# A minibinder for a Streptomyces phosphopantetheine binding protein

Target, the phosphopantetheine binding protein of Streptomyces sp. BK022 (possibly one domain of it): MPSSPLNFYGMYPIMEKILTGDLAARKSLDVVLAAAHEAFGFPVTADDNFFDLDGDSLQAVDFAVQVEEILGKEIDLAMLFDAENFGEFADFIDGADRPVAES

Starting binder, 93 residues: NPLDGLSLTELLIILRIVAFFVKALINYLYSKFKKYGASADKAKKLEKRFNALTAIPPKTEDEAKTVIQGLDVVKQGAKVEHKKVRKLKRANN

Structure prediction before any mutation:
């Protein structure tokens, strides 16, 4: 393992991807999954749904605020409510100015 | 009770956060039930209970705890309605 002072066990691969700016969509999803892990206390996947995890209102707001702060993007709770899973939520975040076929 | 030992100021902060989430969820339910042409009657009842709970700011710690607990009941009802929206969304995909 590198001897960098910022290289903590288990955190290095995730932080390296974020710091290098690997892909915009991958960065947002990585942030979303990390924030959900922090808010709920266990790892989640892109296929998990926020409401299936039995989260309370404080966890939901804390999660959304963390994502907003890390990505520097405004997050609407409606994006979270409408997402089928965390993968789709990350897509909503990245594609806020993308054309969407629904209305 | 996780709310025991909290000051009125702390309880009011929690109340604001919970109310913000519950209101956002009720508004989302209205939007989606309208979109899918489904009845919003239960969301309307949840909104009436929400409005009654939040109409007058609590003045004591016991009143604030009661409001937060009532909002949790409204939230649980709104989560049930959210499951219906998910089913409607899946049926329209």

The site was mostly helical. It combined the target's hydrophobic F51, L58, V61, L77 and F81 with its acidic D52, D56, D62, D82 and E84, and the binder faced it with helices 1 and 3. All structures and binding outcomes here came from a prediction model, and none was measured.

## Helix 1 and the target's hydrophobic patch

The first mutant carried F to I at position 20 and Y to P at position 28. Computed binding was far weaker than for the starting design. Binder F20 had rested on target L77, while binder Y28 had covered target A78, F81 and D82 and hydrogen-bonded to the latter two. The mutant could not be placed reliably. Proline cannot donate those bonds and may also have distorted the helix.

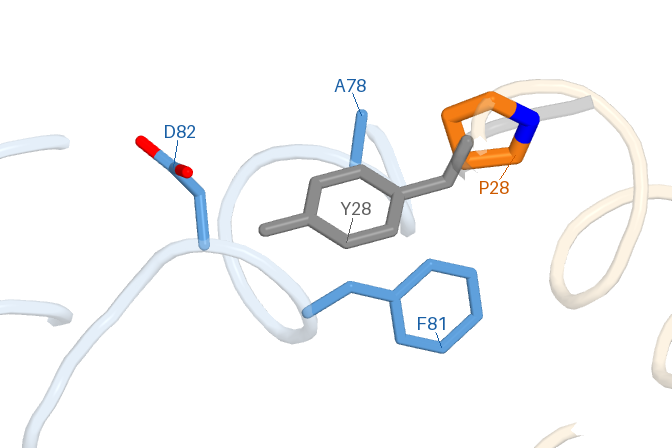
Y to P at position 28, overlaid on the earlier pose near target A78, F81 and D82, with the old side chain gray, the new one orange and target residues blue. The close-ups each come from a single predicted structure, whose polar contacts are dashed; the discussion ignores those that don't recur across predictions.

Relative to the starting design, F to M at position 21, Y to D at 28 and R to M at 86 made a far poorer predicted binder. No dependable pose emerged. Binder F21 had spanned target S57, A60, V61 and F81, and binder R86 had paired with target D52. Losing two rings and a salt bridge, while putting an acid near target D82, plausibly cost too much.

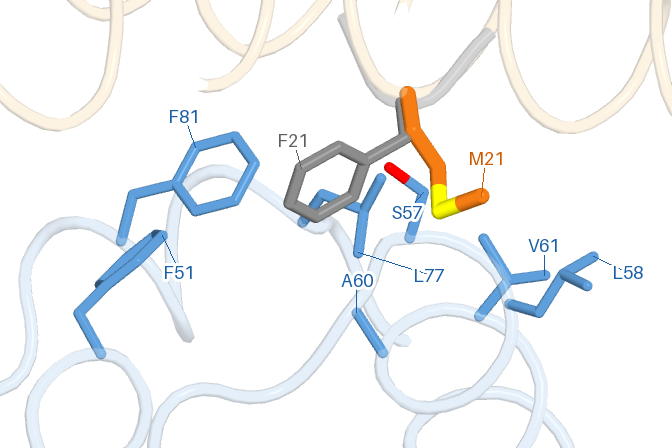
F to M at position 21, overlaid on the earlier pose near target A60, V61 and F81.

## Helix 3 and the acidic rim

For H to W at position 82, R to Y at 86 and K to Y at 89, predicted affinity was far lower. Binder H82 had touched target F51 and hydrogen-bonded to the target's F81 backbone, and binder K89 had formed a salt bridge with target D82. The pose became uncertain, perhaps because bulky neutral rings suited this acidic edge poorly.

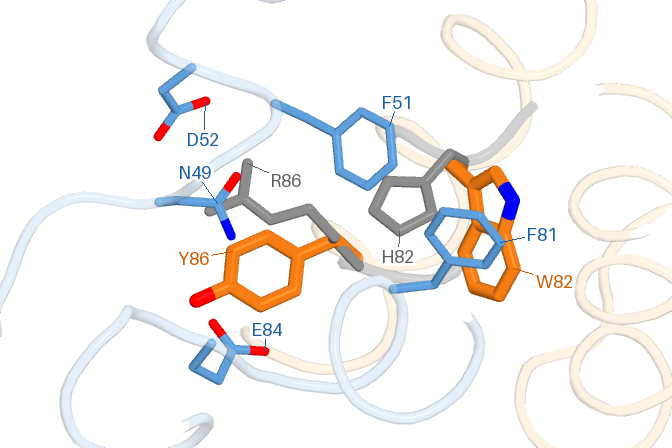
R to Y at position 86 and H to W at 82, overlaid on the earlier pose near target F51, D52 and F81.

With A to V at position 24, H to P at 82 and K to W at 89, modelled binding went down sharply. Binder A24 had sat against target L77 and F81. With no trustworthy pose, the cause stayed open: crowding by valine, a proline in the helix and the lost lysine charge were all candidates.

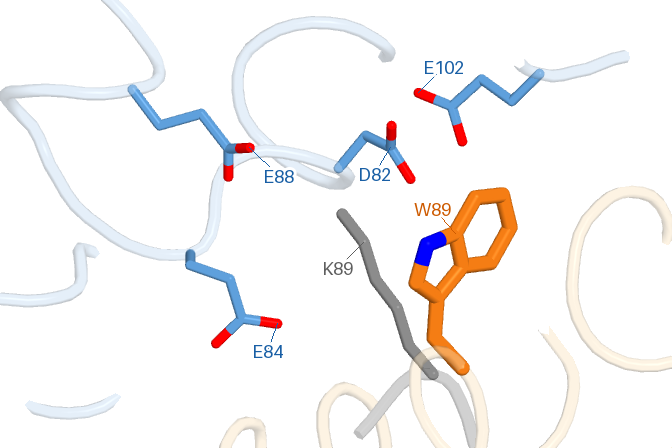
K to W at position 89, overlaid on the earlier pose near target D82 and E84.

## Both helices around target F81

By the model's reckoning, L to E at position 25 with R to Q at 86 gave a weaker binder. Binder L25 had bridged target F51 and F81, but glutamate reached only F81. Glutamine merely grazed the target, without arginine's salt bridge to target D52, and the pose shifted. An acid was probably ill suited to the space between two aromatic rings.

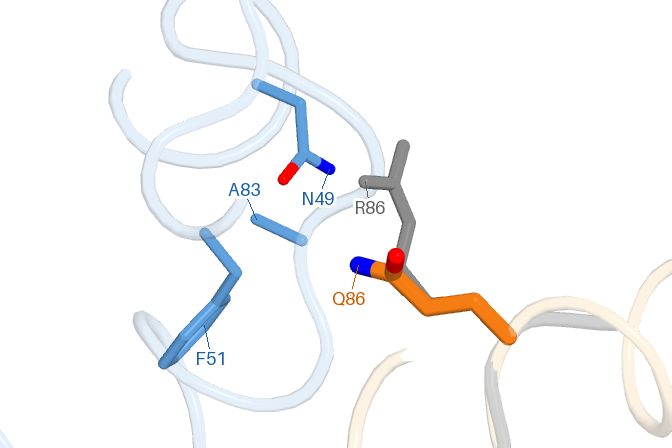
R to Q at position 86 near target N49, F51 and A83, with the old binder overlaid on the new pose.

Computed binding was also weaker for A to L at position 24 with R to M at 86. Leucine kept alanine's partners, but binder F20 lost target L77 and binder Y28 lost target A78, suggesting that the extra bulk displaced its neighbors. Methionine touched target D82 but gave up arginine's bonds to target N49 and D52.

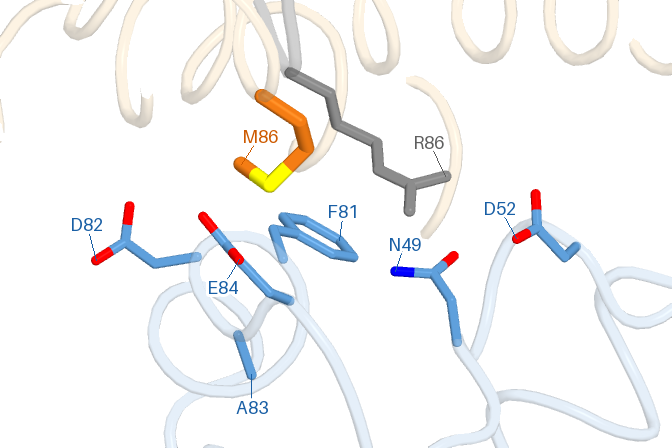
R to M at position 86 near target N49, D52 and D82.

Against the starting design, F to I at position 21, Y to V at 28 and K to R at 32 produced a far poorer predicted binder. Its placement was unreliable. Arginine could in principle have kept binder K32's salt bridge to target D82, so trading two broad rings for short, branched side chains seemed the likelier cause.

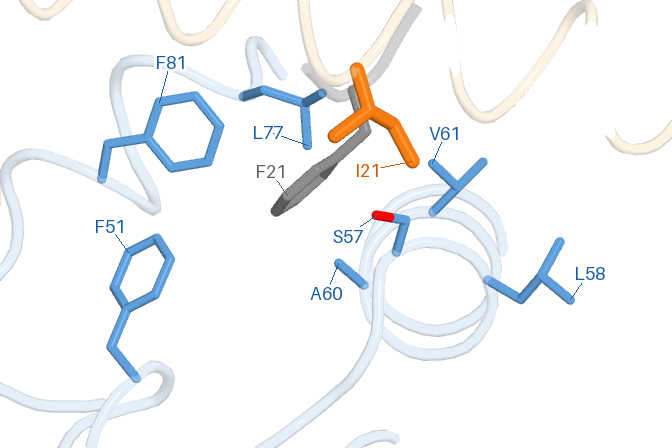
F to I at position 21, overlaid on the earlier pose near target A60, V61 and F81.

The mutant with F to Y at position 21 and R to L at 86 had lower predicted affinity. Tyrosine lost target V61, and binder L25 came off target F51. Leucine made only glancing contacts and no salt bridge. The added hydroxyl may have fitted the hydrophobic patch badly, although the lost charge could equally have been responsible.

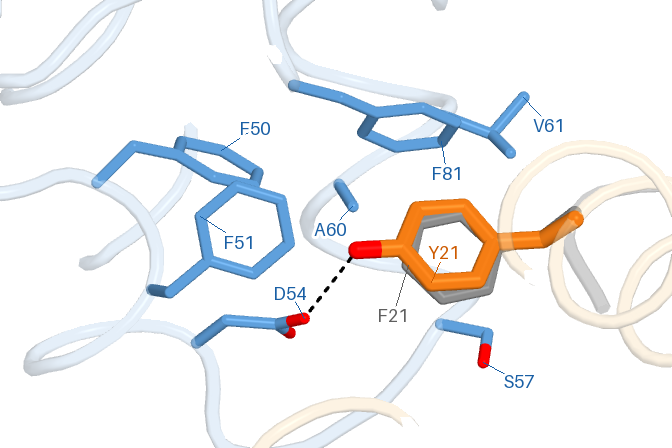
F to Y at position 21 near target S57, A60, V61 and F81.

With K to Y at position 32, H to L at 82 and R to I at 86, modelled binding fell steeply. The model settled on no convincing pose. These mutations removed the side chains that had bonded to target D82, D52 and the F81 backbone, which suggested that hydrophobic bulk could not replace polar pairing here.

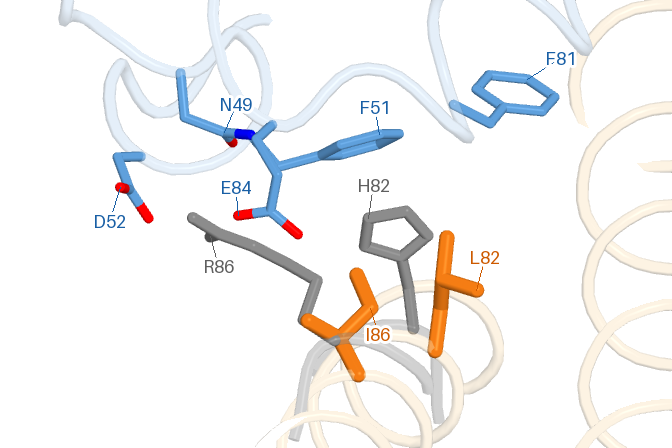
R to I at position 86 and H to L at 82, overlaid on the earlier pose near target F51, D52 and F81.

## The N-terminal loop and the aromatic contacts

The model rated P to R at position 2 with Y to W at 28 a stronger binder than the start. Proline had made no lasting contact, whereas arginine lay on target L58 and formed a salt bridge with target D62. Tryptophan kept tyrosine's packing and its hydrogen bond to target D82, though not the bond to the F81 backbone. Binder F21 also reached target L77, and binder K89 switched from target D82 to E84. Either mutation could have supplied the gain, and both were carried forward as the best design so far.

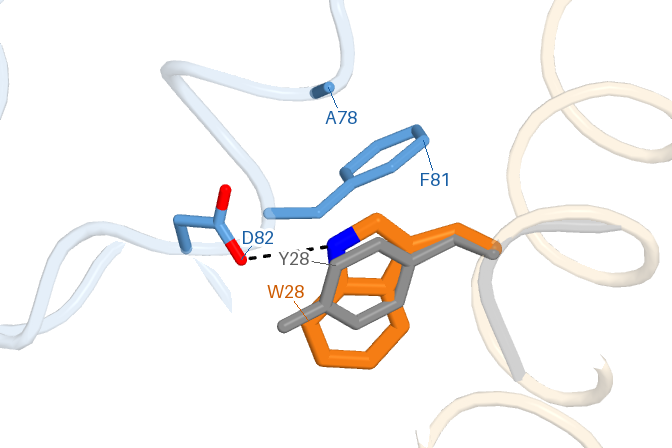
Y to W at position 28 near target A78, F81 and D82, with the old binder overlaid on the new pose.

Computed binding was about unaltered by L to Y at position 25, K to H at 32 and K to M at 79. Tyrosine still bridged target F51 and F81, histidine held target D82 through a hydrogen bond, and methionine stayed on target F51. Each kept its main partner, which may explain the tie. The mutations were not retained.

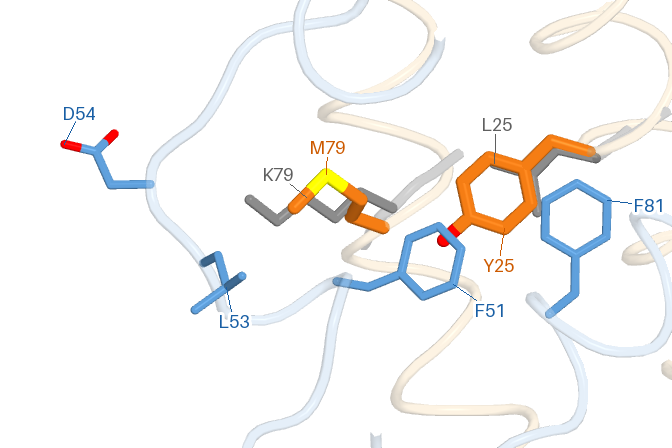
K to M at position 79 and L to Y at 25 near target F51 and F81.

Relative to the best design so far, W to Y at position 28 with R to L at 86 made a poorer predicted binder. Tyrosine reproduced tryptophan's contacts, but leucine lost arginine's salt bridges to target D52 and E84. Binder R2 also let go of target D62. The contacts pointed more toward lost charge pairing than toward the ring exchange.

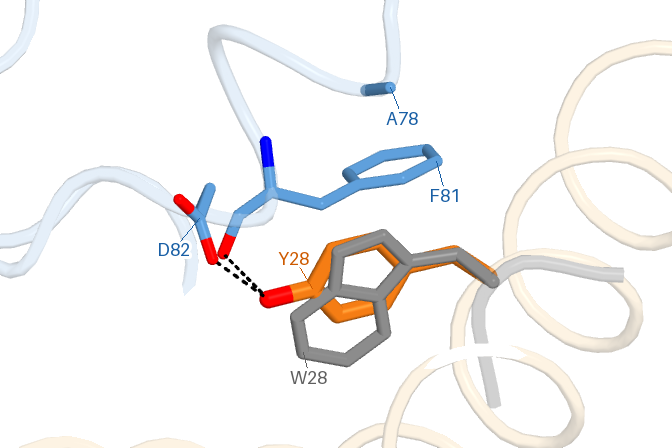
W to Y at position 28 near target A78, F81 and D82.

## The surface around target F51 and S57

For I to L at position 14, L to F at 25 and K to Y at 75, predicted affinity was far higher. Leucine stayed on target L58, and phenylalanine on target F51 and F81. Binder K75 had touched target D56 and S57, and tyrosine extended that footprint to F51 and A60. Binder F21 gained target L80, and binder K79 bonded to the target's G55 backbone. Fuller aromatic packing around target F51 was a plausible reason, though no mutation was tested alone. This mutant became the best design so far.

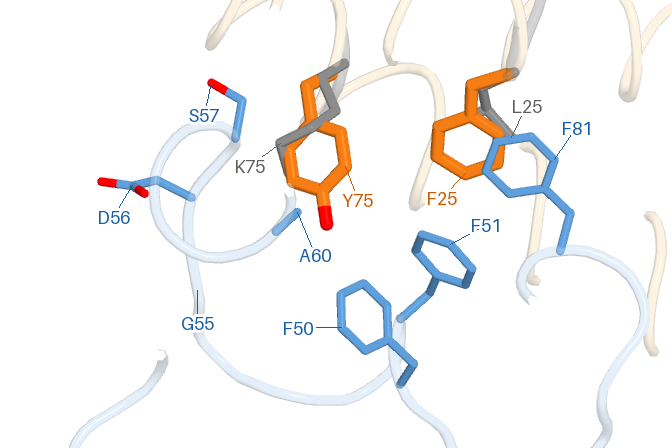
K to Y at position 75 and L to F at 25 near target F51, S57, A60 and F81.

With F to I at position 20, W to E at 28 and K to S at 79, modelled binding dropped heavily. Isoleucine lost target L77, and glutamate kept only target F81, probably repelled by the nearby D82. Serine scarcely reached target F51 and lacked lysine's bonds to the target backbone at L53 and G55.

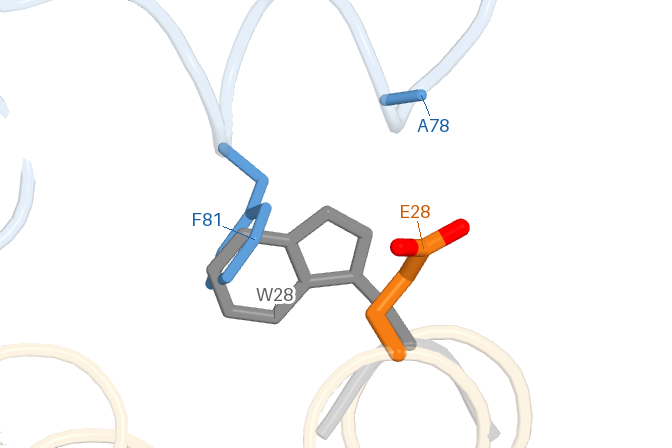
W to E at position 28 near target A78 and F81, with the old binder overlaid on the new pose.

By the model's reckoning, K to R at position 79 with K to Y at 83 bound about as well as the best design so far. Arginine still lay on target F51 and bonded to the neighboring backbone, apparently doing lysine's job. Binder position 83 only brushed target D52 with either side chain. Neither mutation was kept.

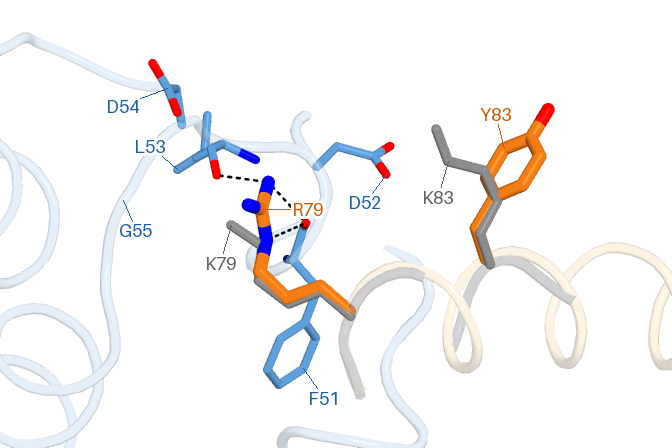
K to R at position 79 and K to Y at 83 near target F51, D52 and L53.

## The core and its margins

Computed binding was weaker for R to A at position 2, F to W at 21 and D to Q at 72. Alanine gave up the salt bridge to target D62 and most of the contact with L58. Tryptophan kept much of the core but exchanged target F51 for F50. Glutamine removed a like-charge approach to target D56 while preserving the hydrogen bonds to S57, but any benefit was apparently outweighed.

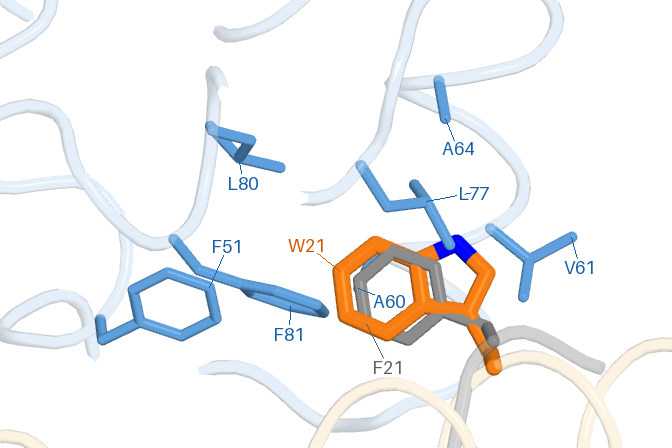
F to W at position 21 near target F51, V61, L77 and F81.

Compared with the best design so far, I to L at position 17 with K to R at 89 gave an equivalent predicted binder. Leucine still met target V61, and arginine kept the salt bridge to target E84 while adding a bond to the D82 backbone. Both positions seemed to tolerate like-for-like exchanges, which were not adopted.

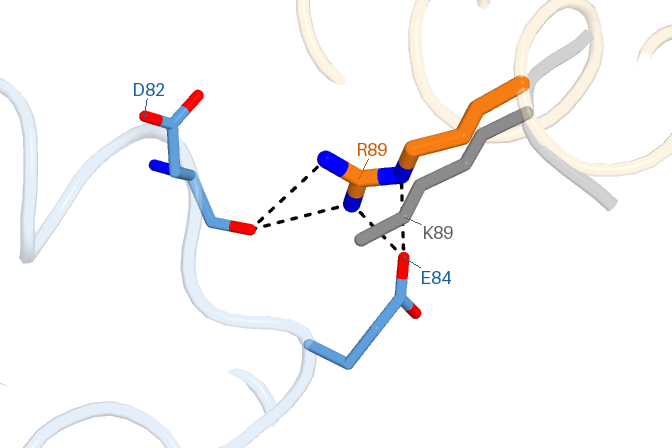
K to R at position 89 near target D82 and E84.

The mutant with L to M at position 14, K to N at 35 and Y to V at 75 had lower predicted affinity. Methionine stayed on target L58, and binder position 35 had no lasting contact either way. Valine kept only target S57, losing F51, D56 and A60, and binder F21 left target L80. The missing tyrosine ring was the likeliest cause.

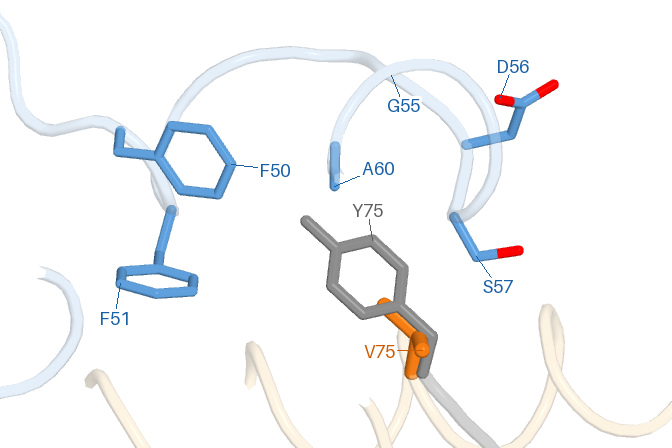
Y to V at position 75 near target F51, D56, S57 and A60.

## What the target wants from a binder

The best design overall combined P to R at position 2, I to L at 14, L to F at 25, Y to W at 28 and K to Y at 75. Its modelled interface was confident, and it was predicted to bind far better than the start.

Final sequence: NRLDGLSLTELLILLRIVAFFVKAFINWLYSKFKKYGASADKAKKLEKRFNALTAIPPKTEDEAKTVIQGLDVVYQGAKVEHKKVRKLKRANN

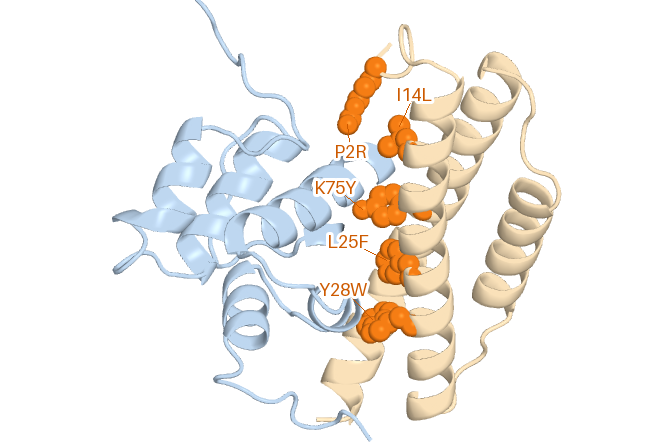
The final complex, with the target pale blue, the binder pale orange and side chains that differ from the start as orange spheres.

The predictions favored an aromatic core: binder F21 in the hydrophobic patch, F25 across target F51 and F81, W28 over target F81 and D82, and Y75 between target F51 and A60. Around it they favored aliphatic side chains at binder positions 14 and 17, phenylalanine at 20 and a small residue at 24.

At the rim, they favored binder R2 facing target D62, R86 facing D52 and E84, and lysine or arginine at 89 facing E84. A hydrogen-bond donor suited binder positions 32 and 82, and a long side chain suited 79.

Mutations always came in groups, so individual effects remained inferences. With that caveat, the predictions argued against prolines in the contact helices, acids at binder positions 25 and 28, shrinking the aromatic side chains, and replacing binder F21 or R86.